# Nanobody mutations against a Helicobacter Sua5/YciO/YrdC/YwlC family protein

Target sequence: MAFVYLAQSDTTIGLLSKDSEQLNALKKRPKNKSVLIESADFRTLKSLVRAPNAFKNLIRRSAKTTFIYPNLNAVRVIRGRHGDFLKRFKTLYSTSANLTQCTYDKEIASNLADVIVSDERGLFESSSSKIFKLYKNKKVRIR

Starting nanobody, numbered sequentially: QVQLVESGGGLVQPGRSLRLSCAASGYTLSTAGVAWYRQAPGKQRELVASIRGNDVTFYADSVKGRFTISRDNGKNTVYLQMNSLKPEDTAVYYCNVRVKNYWGQGTQVTVSS

Folding the sequences together gives this model.
């Protein structure tokens, strides 16, 4: 059984786990629904997806951005303090820390998690990532 | 002052059932994340089952289908129903309020023929 972490990501407060089914269960979603993957670095990203050559520089220079790759994995490469936490896992599945259709509440979110990951930034709701879908030679902005 | 008190442990034969209770005073369990852990002598403490603040439950693979975690908000108590007990379930069982990191003193469960 994998832990569920409550952590300030590079974008907003999130729930993270090695087990995507646990995250879907917490959000009362179908067990097999796709969940965002947070990747600790670009080496790890290469093990998850085949990045189209046309966009390799875009992927490397982008921050706070999720790409949906041709294999349909949605991945964000993480930088900064959250990246330091994430390195020990290489990847974690990630979802927002709010109950469905509710705003973030710290006490409620803490009661959904196994572990609170803290640092000097604190825990708060912020803007979500940008999302692009990548094809061989085309990108489409989703959010 | 917060106290968690486990009860319901004992010596039972394989295949039998026990229900463990974790009663809280000084803290309301109704929306709390609560877990049961167990520790056999010389082994690391392991997570057995958890119930989240929204009542979603998770189980270790070794107990899935046999154990059920639940809560009774009227009694401020969380339960672990343990069915089809096996010798490898022998351990001290601890109640834990997750992120607050409150622990009980534990209750011994021994499964032996």
């Amino acid at each position: 059984m994998a832990f569920v972490y409550l952590a300030q990501s590079d974008t907003t407060i999130g729930l993270l786990s090695k087990d995507s089914e646990q995250l879907n269960a917490l959000k009362k979603r179908p067990k097999n629904k796709s969940v965002l993957i947070e990747s600790a670095d670009f080496r790890t990203l290469k093990s998850l997806v085949r990045a189209p050559n046309a966009f390799k520089n875009l992927i490397r220079r982008s921050a706070k951005t999720t790409f949906i790759y041709p294999n349909l994995n949605a991945v964000r490469v993480i930088r900064g303090r959250h990246g330091d936490f994430l390195k020990r896992f290489k990847t974690l599945y990630s979802t927002s820390a709010n109950l469905t259709q509710c705003t973030y509440d710290k006490e409620i979110a803490s009661n959904l998690a196994d572990v609170i990951v803290s640092d000097e930034r604190g825990l708060f709701e912020s803007s979500s990532s940008k999302i692009f879908k990548l094809y061989k030679n085309k990108k489409v902005r989703i959010r | 002052q917060v106290q968690l008190v486990e009860s319901g442990g004992g010596l039972v034969q394989p295949g039998r059932s026990l229900r463990l209770s974790c009663a809280a005073s000084g803290y309301t369990l109704s929306t709390a994340g609560v877990a049961w852990y167990r520790q056999a002598p010389g082994k690391q403490r392991e997570l057995v089952a958890s119930i989240r603040g929204n009542d979603v439950t998770f189980y270790a693979d070794s107990v899935k289908g046999r154990f059920t975690i639940s809560r009774d908000n009227g009694k401020n108590t969380v339960y672990l129903q343990m069915n089809s007990l096996k010798p490898e379930d022998t351990a001290v069982y601890y109640c834990n309020v997750r992120v607050k990191n409150y622990w009980g003193q534990g209750t011994q469960v021994t499964v032996s023929s």

All structures and binding effects described here are computed, not measured.

## N54G/V56I

Is binding to the target preserved in the N54G/V56I candidate?

No, predicted binding is reduced, so the starting design remains the parent sequence, the best so far. In CDR2, Asn54 hydrogen-bonds to the backbone of target Leu26 and touches Leu112, while Val56 rests against Ala25 and Leu26. Glycine cannot supply that side-chain bond, but the candidate has no reliable pose, and neither mutation can be singled out.

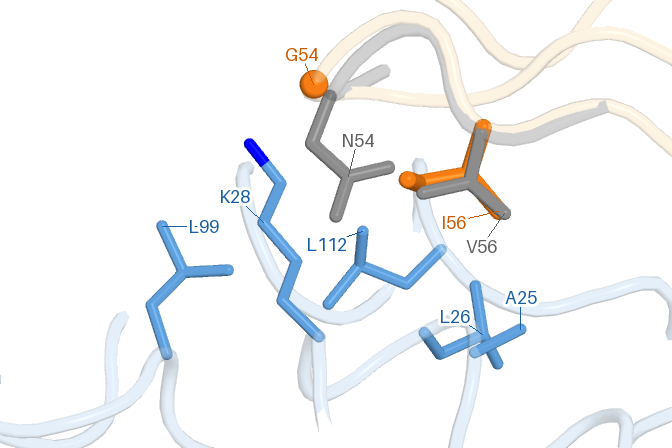
N54G/V56I overlaid on the parent's pose near target Ala25, Leu26 and Leu112, with old side chains gray, new ones orange and target residues blue. Each close-up shows one of several predicted models, with close polar atoms joined by dashes; some don't hold up in repeat predictions, and the text doesn't count them.

## Y59I

True or false: Y59I strengthens binding to the target.

False; modelled binding gets weaker, with no dependable pose. Tyr59 in CDR2 only grazes target Met1, so its contacts do not explain the loss.

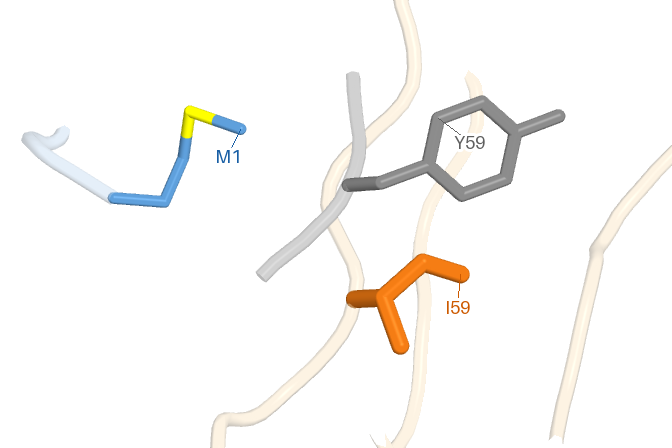
Y59I beside target Met1.

## V56I

How would you characterise the impact of V56I on the bound state?

The bound state is predicted to be destabilised, and its geometry becomes uncertain. One extra carbon may be too much against target Ala25 and Leu26. This mutation is unfavourable even with binder Asn54 intact.

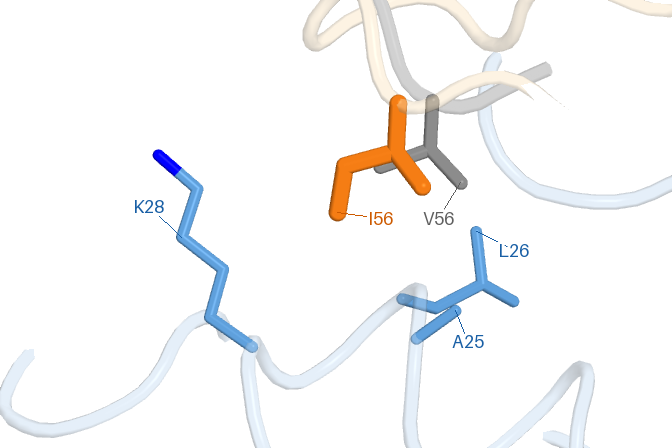
V56I near target Ala25, Leu26 and Lys28.

## A32L

Does the A32L candidate enhance binding to the target?

No, it reduces computed binding and cannot be placed reliably. Ala32 in CDR1 just brushes target Asn111. Leucine might distort a loop whose backbone hydrogen-bonds to Asn111 on either side, at binder positions 31 and 33.

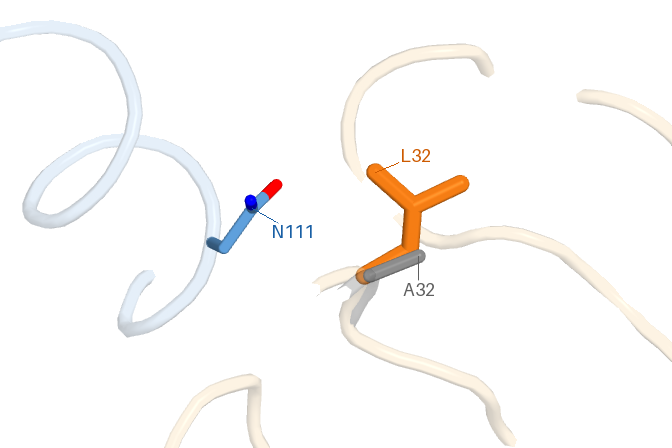
A32L beside target Asn111.

## V56Y

I need a binder at least as good as the parent sequence. Does V56Y clear that bar?

No, it is predicted to fall short, and its pose is uncertain. Like isoleucine, tyrosine is larger than valine, which suggests limited room beside target Ala25 and Leu26.

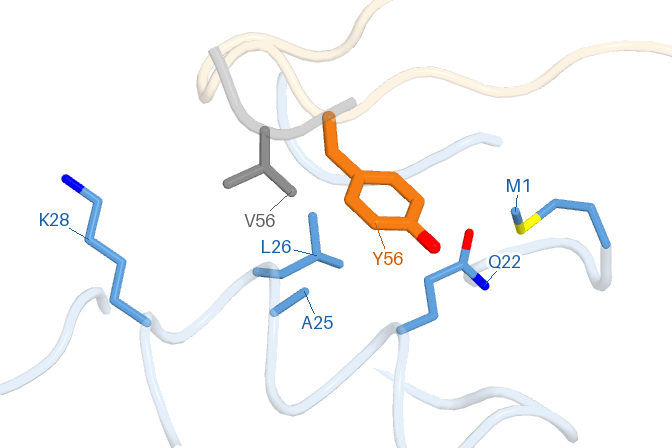
V56Y near target Gln22, Ala25, Leu26 and Lys28.

## G53L/V99T

What would you expect if G53L/V99T were applied to the binder?

Expect weaker binding, likely, with no well-defined pose. Gly53 in CDR2 forms a backbone-to-backbone hydrogen bond with target Asn111, and Val99 in CDR3 lies against Ser110, Ala113 and Ile116. Leucine could crowd that close backbone approach, though threonine's added polarity could also matter.

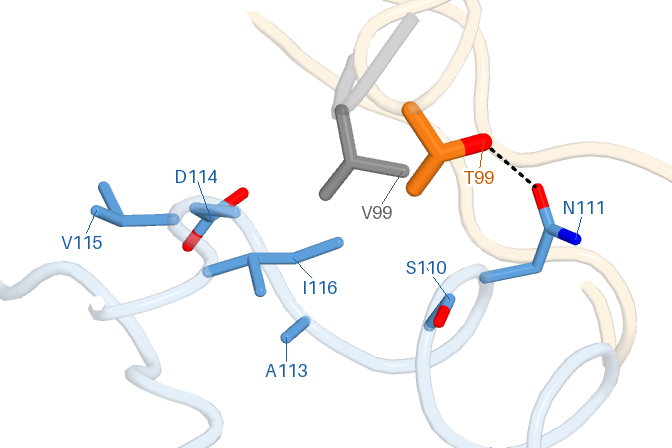
V99T near target Ser110, Ala113 and Ile116.

## T31Y/R52V

Does binding survive the T31Y/R52V mutations?

Not fully: predicted binding is reduced and the pose is unresolved. Thr31 bonds to target Asn111 through its backbone. Arg52 in CDR2 lies against Leu26 and Leu112, hydrogen-bonds to the Leu112 backbone and forms a salt bridge with Asp114. Valine lacks arginine's reach and charge, although the tyrosine may share responsibility.

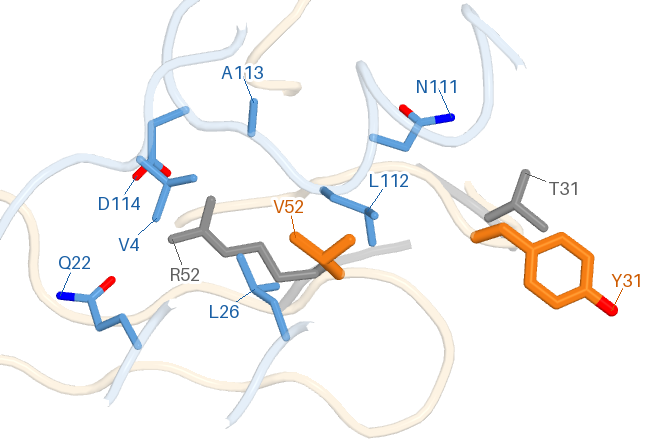
T31Y/R52V overlaid on the parent's pose near target Leu26, Asn111, Leu112 and Asp114.

## R52I

True or false: R52I strengthens binding.

False; computed binding weakens, and no trustworthy pose emerges. Isoleucine could suit the target's leucines, but it offers Asp114 no polar partner. Hydrophobicity alone seems insufficient here.

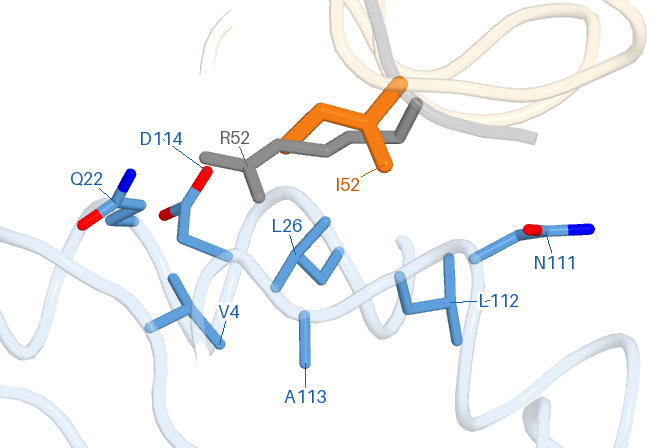
R52I near target Leu26, Leu112 and Asp114.

## Y59T

How does Y59T affect the bound state?

It is destabilised in the model, leaving the pose in doubt. The faint contact with target Met1 again explains little; the ring may instead support the nanobody's own structure.

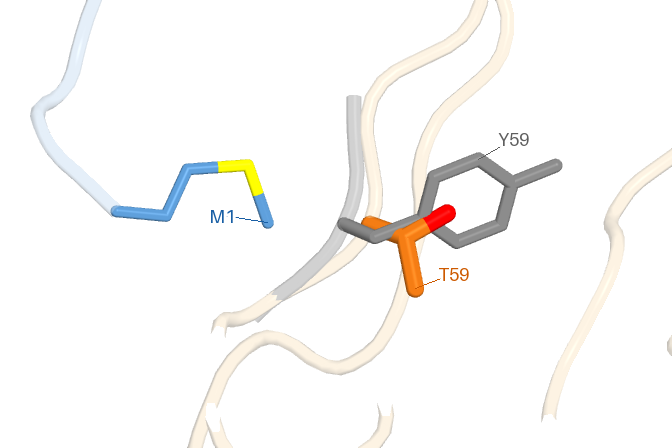
Y59T overlaid on the parent's pose beside target Met1.

## R52Y

Does the R52Y candidate enhance binding?

Yes, it enhances predicted binding and becomes the parent sequence. Tyr52 keeps arginine's packing against target Leu26 and Leu112, extends it to Ala113 and Asp114, and hydrogen-bonds to Asp114. A broad ring with a polar tip apparently outweighs the lost salt bridge and bond to Leu112. Nearby, binder Val56 gains contact with target Lys28, while binder Phe58 loses Leu26.

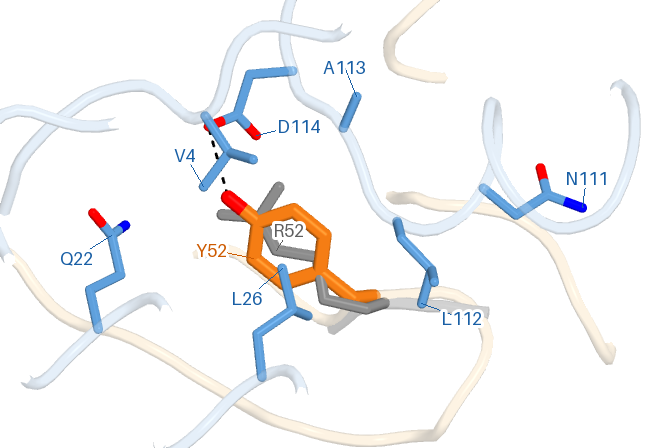
R52Y among target Leu26, Leu112, Ala113 and Asp114.

## Y59W

I need a binder at least as good as the parent sequence. Does Y59W qualify?

Yes, it roughly matches it in the prediction, but is not carried forward. Tryptophan, like tyrosine, hardly reaches target Met1. An aromatic ring may be what this position needs, although isoleucine and threonine were tried on an earlier parent.

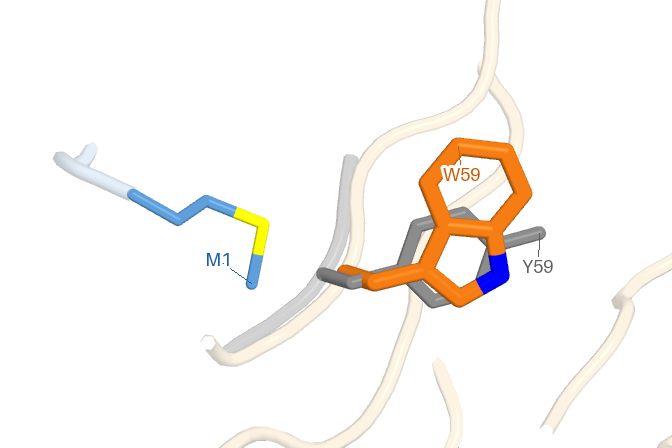
Y59W beside target Met1.

## T31S/V99T

What would you expect from T31S/V99T?

Expect stronger binding, probably; this candidate becomes the parent sequence. Ser31 retains the backbone hydrogen bond to target Asn111. Binder position 99 shifts from Ser110, Val115 and Ile116 to Asp114 and Ile116. Threonine keeps valine's shape and may better suit an acidic neighbour, but the gain belongs to the pair.

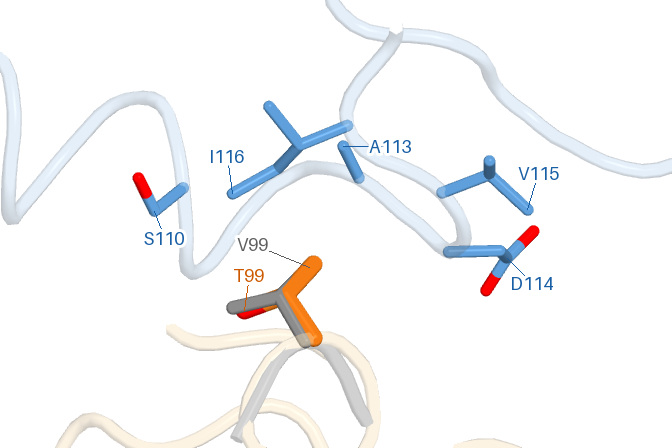
V99T near target Ser110, Asp114, Val115 and Ile116.

## R98K

Is binding preserved in the R98K candidate?

Preserved and greatly improved, by prediction, making this the parent sequence. Lys98 in CDR3 packs against target Asp114 and forms a salt bridge with it, just as arginine does, and framework Leu47 gains contact with target Phe3. The slimmer lysine may let the binder settle better, but the contacts hardly account for so large a gain.

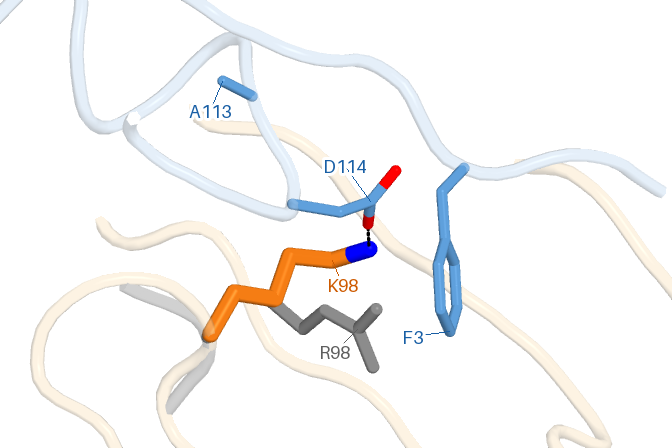
R98K near target Phe3, Ala113 and Asp114.

## G33R/F58L

True or false: G33R/F58L strengthens binding.

False; modelled binding gets much weaker. Where Gly33 now only skims target Asn111, Arg33 packs against it, bonds to it through the backbone and forms a salt bridge with Asp114. However, binder Lys98 loses its own bridge, and Thr99 loses target Ala113 and Asp114, suggesting that arginine displaces useful partners. In CDR2, Leu58 keeps phenylalanine's contacts with target Met1 and Gln22 but loses Ala25.

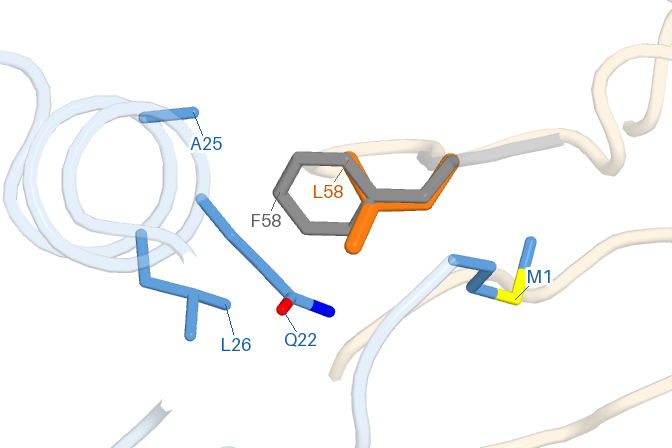
F58L near target Met1, Gln22 and Ala25.

## Y52F/G53S

How would you characterise the impact of Y52F/G53S on the bound state?

It is predicted to be strongly destabilised. Phe52 keeps tyrosine's packing and adds target Val4, but cannot hydrogen-bond to Asp114, which binder Thr99 also stops touching. Ser53 keeps glycine's backbone bond to Asn111 and adds packing and another hydrogen bond there. Leaving the aspartate without its hydroxyl partner may be costly, though serine could also strain the loop.

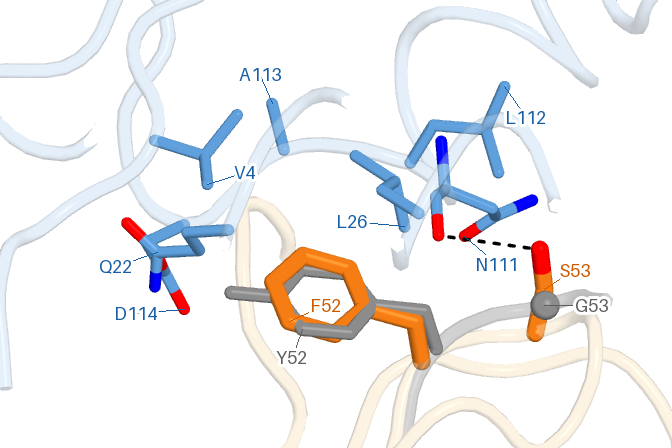
Y52F/G53S near target Val4, Asn111, Leu112 and Asp114.

## Y52N

Does the Y52N candidate enhance binding?

No, it sharply reduces computed binding and leaves no reliable pose. Asparagine can form hydrogen bonds, but is probably too small to cover target Leu26 and Leu112 while reaching Asp114.

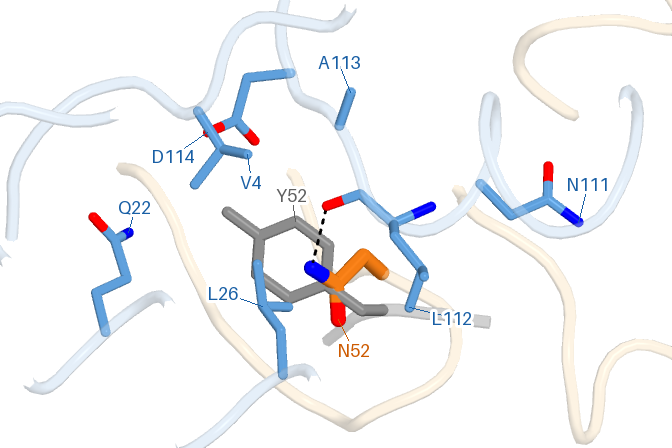
Y52N near target Leu26, Leu112, Ala113 and Asp114.

## F58L

I need a binder at least as good as the parent sequence. Does F58L alone clear that bar?

No, the prediction falls short. Phenylalanine spans target Met1, Gln22 and Ala25, whereas the smaller leucine holds only Gln22. Binder Asn54 gains contact with target Leu99, but binder Thr99 loses Asp114. The drop is milder than for G33R/F58L, suggesting that Arg33 adds its own penalty.

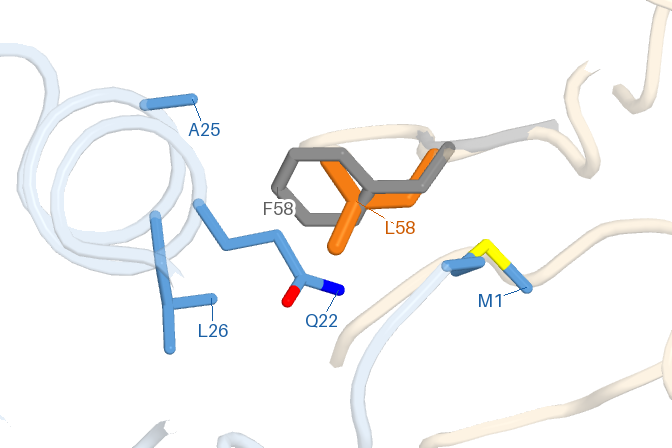
F58L near target Met1, Gln22 and Ala25.

## G33S/S50D

What would you expect from G33S/S50D?

Expect much weaker binding, likely. Ser33 turns glycine's glancing contact with target Asn111 into packing and a backbone hydrogen bond. In CDR2, Ser50 scarcely touches target Met1 and Asp114, but Asp50 puts a negative charge close to Asp114. Binder Leu47 also loses Phe3, and Thr99 loses Ala113. Repulsion is a plausible cause, though neither mutation is tested alone.

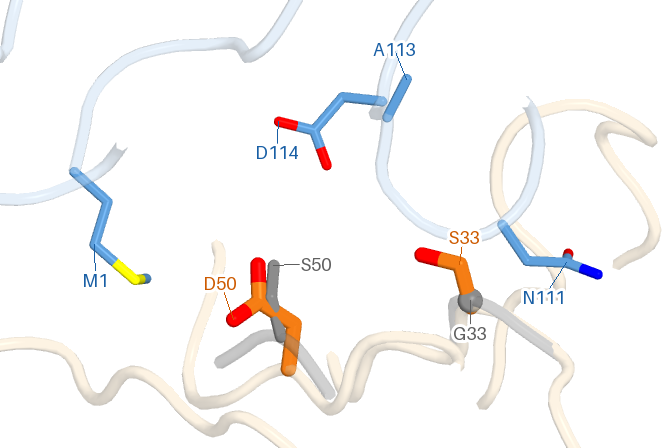
G33S/S50D near target Met1, Asn111, Ala113 and Asp114.

## What the target wants

The best design carries T31S/R52Y/R98K/V99T, with a confidently modelled interface and far better predicted binding than the start.

Final sequence: QVQLVESGGGLVQPGRSLRLSCAASGYTLSSAGVAWYRQAPGKQRELVASIYGNDVTFYADSVKGRFTISRDNGKNTVYLQMNSLKPEDTAVYYCNVKTKNYWGQGTQVTVSS

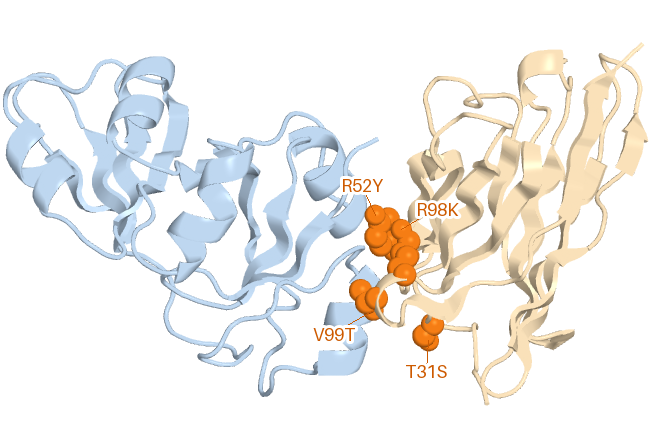
The final complex, with the target pale blue, the binder pale orange and the mutated side chains as orange spheres.

The predictions favour surrounding target Asp114 with complementary binder residues: Tyr52 for a hydrogen bond and a ring against Leu26 and Leu112, Lys98 for a salt bridge, and Thr99 for packing along Ala113 to Ile116. They favour small residues at binder positions 31 to 33 and 53, where Ser31 and Gly53 hold target Asn111 through their backbones.

Elsewhere, the favoured design keeps Asn54 bonded to the target's Leu26 backbone, compact Val56 against Leu26 and Lys28, aromatic Phe58 across Met1, Gln22 and Ala25, and Leu47 against Met1 and Phe3. Binder position 59 appears to prefer a ring.

The predictions argue against enlarging binder positions 32 or 56, shrinking 52 or 58, and, less certainly, replacing Gly33 or Gly53 or placing an acid near target Asp114. Added contacts are a poor guide when they come at the expense of that aspartate's existing partners.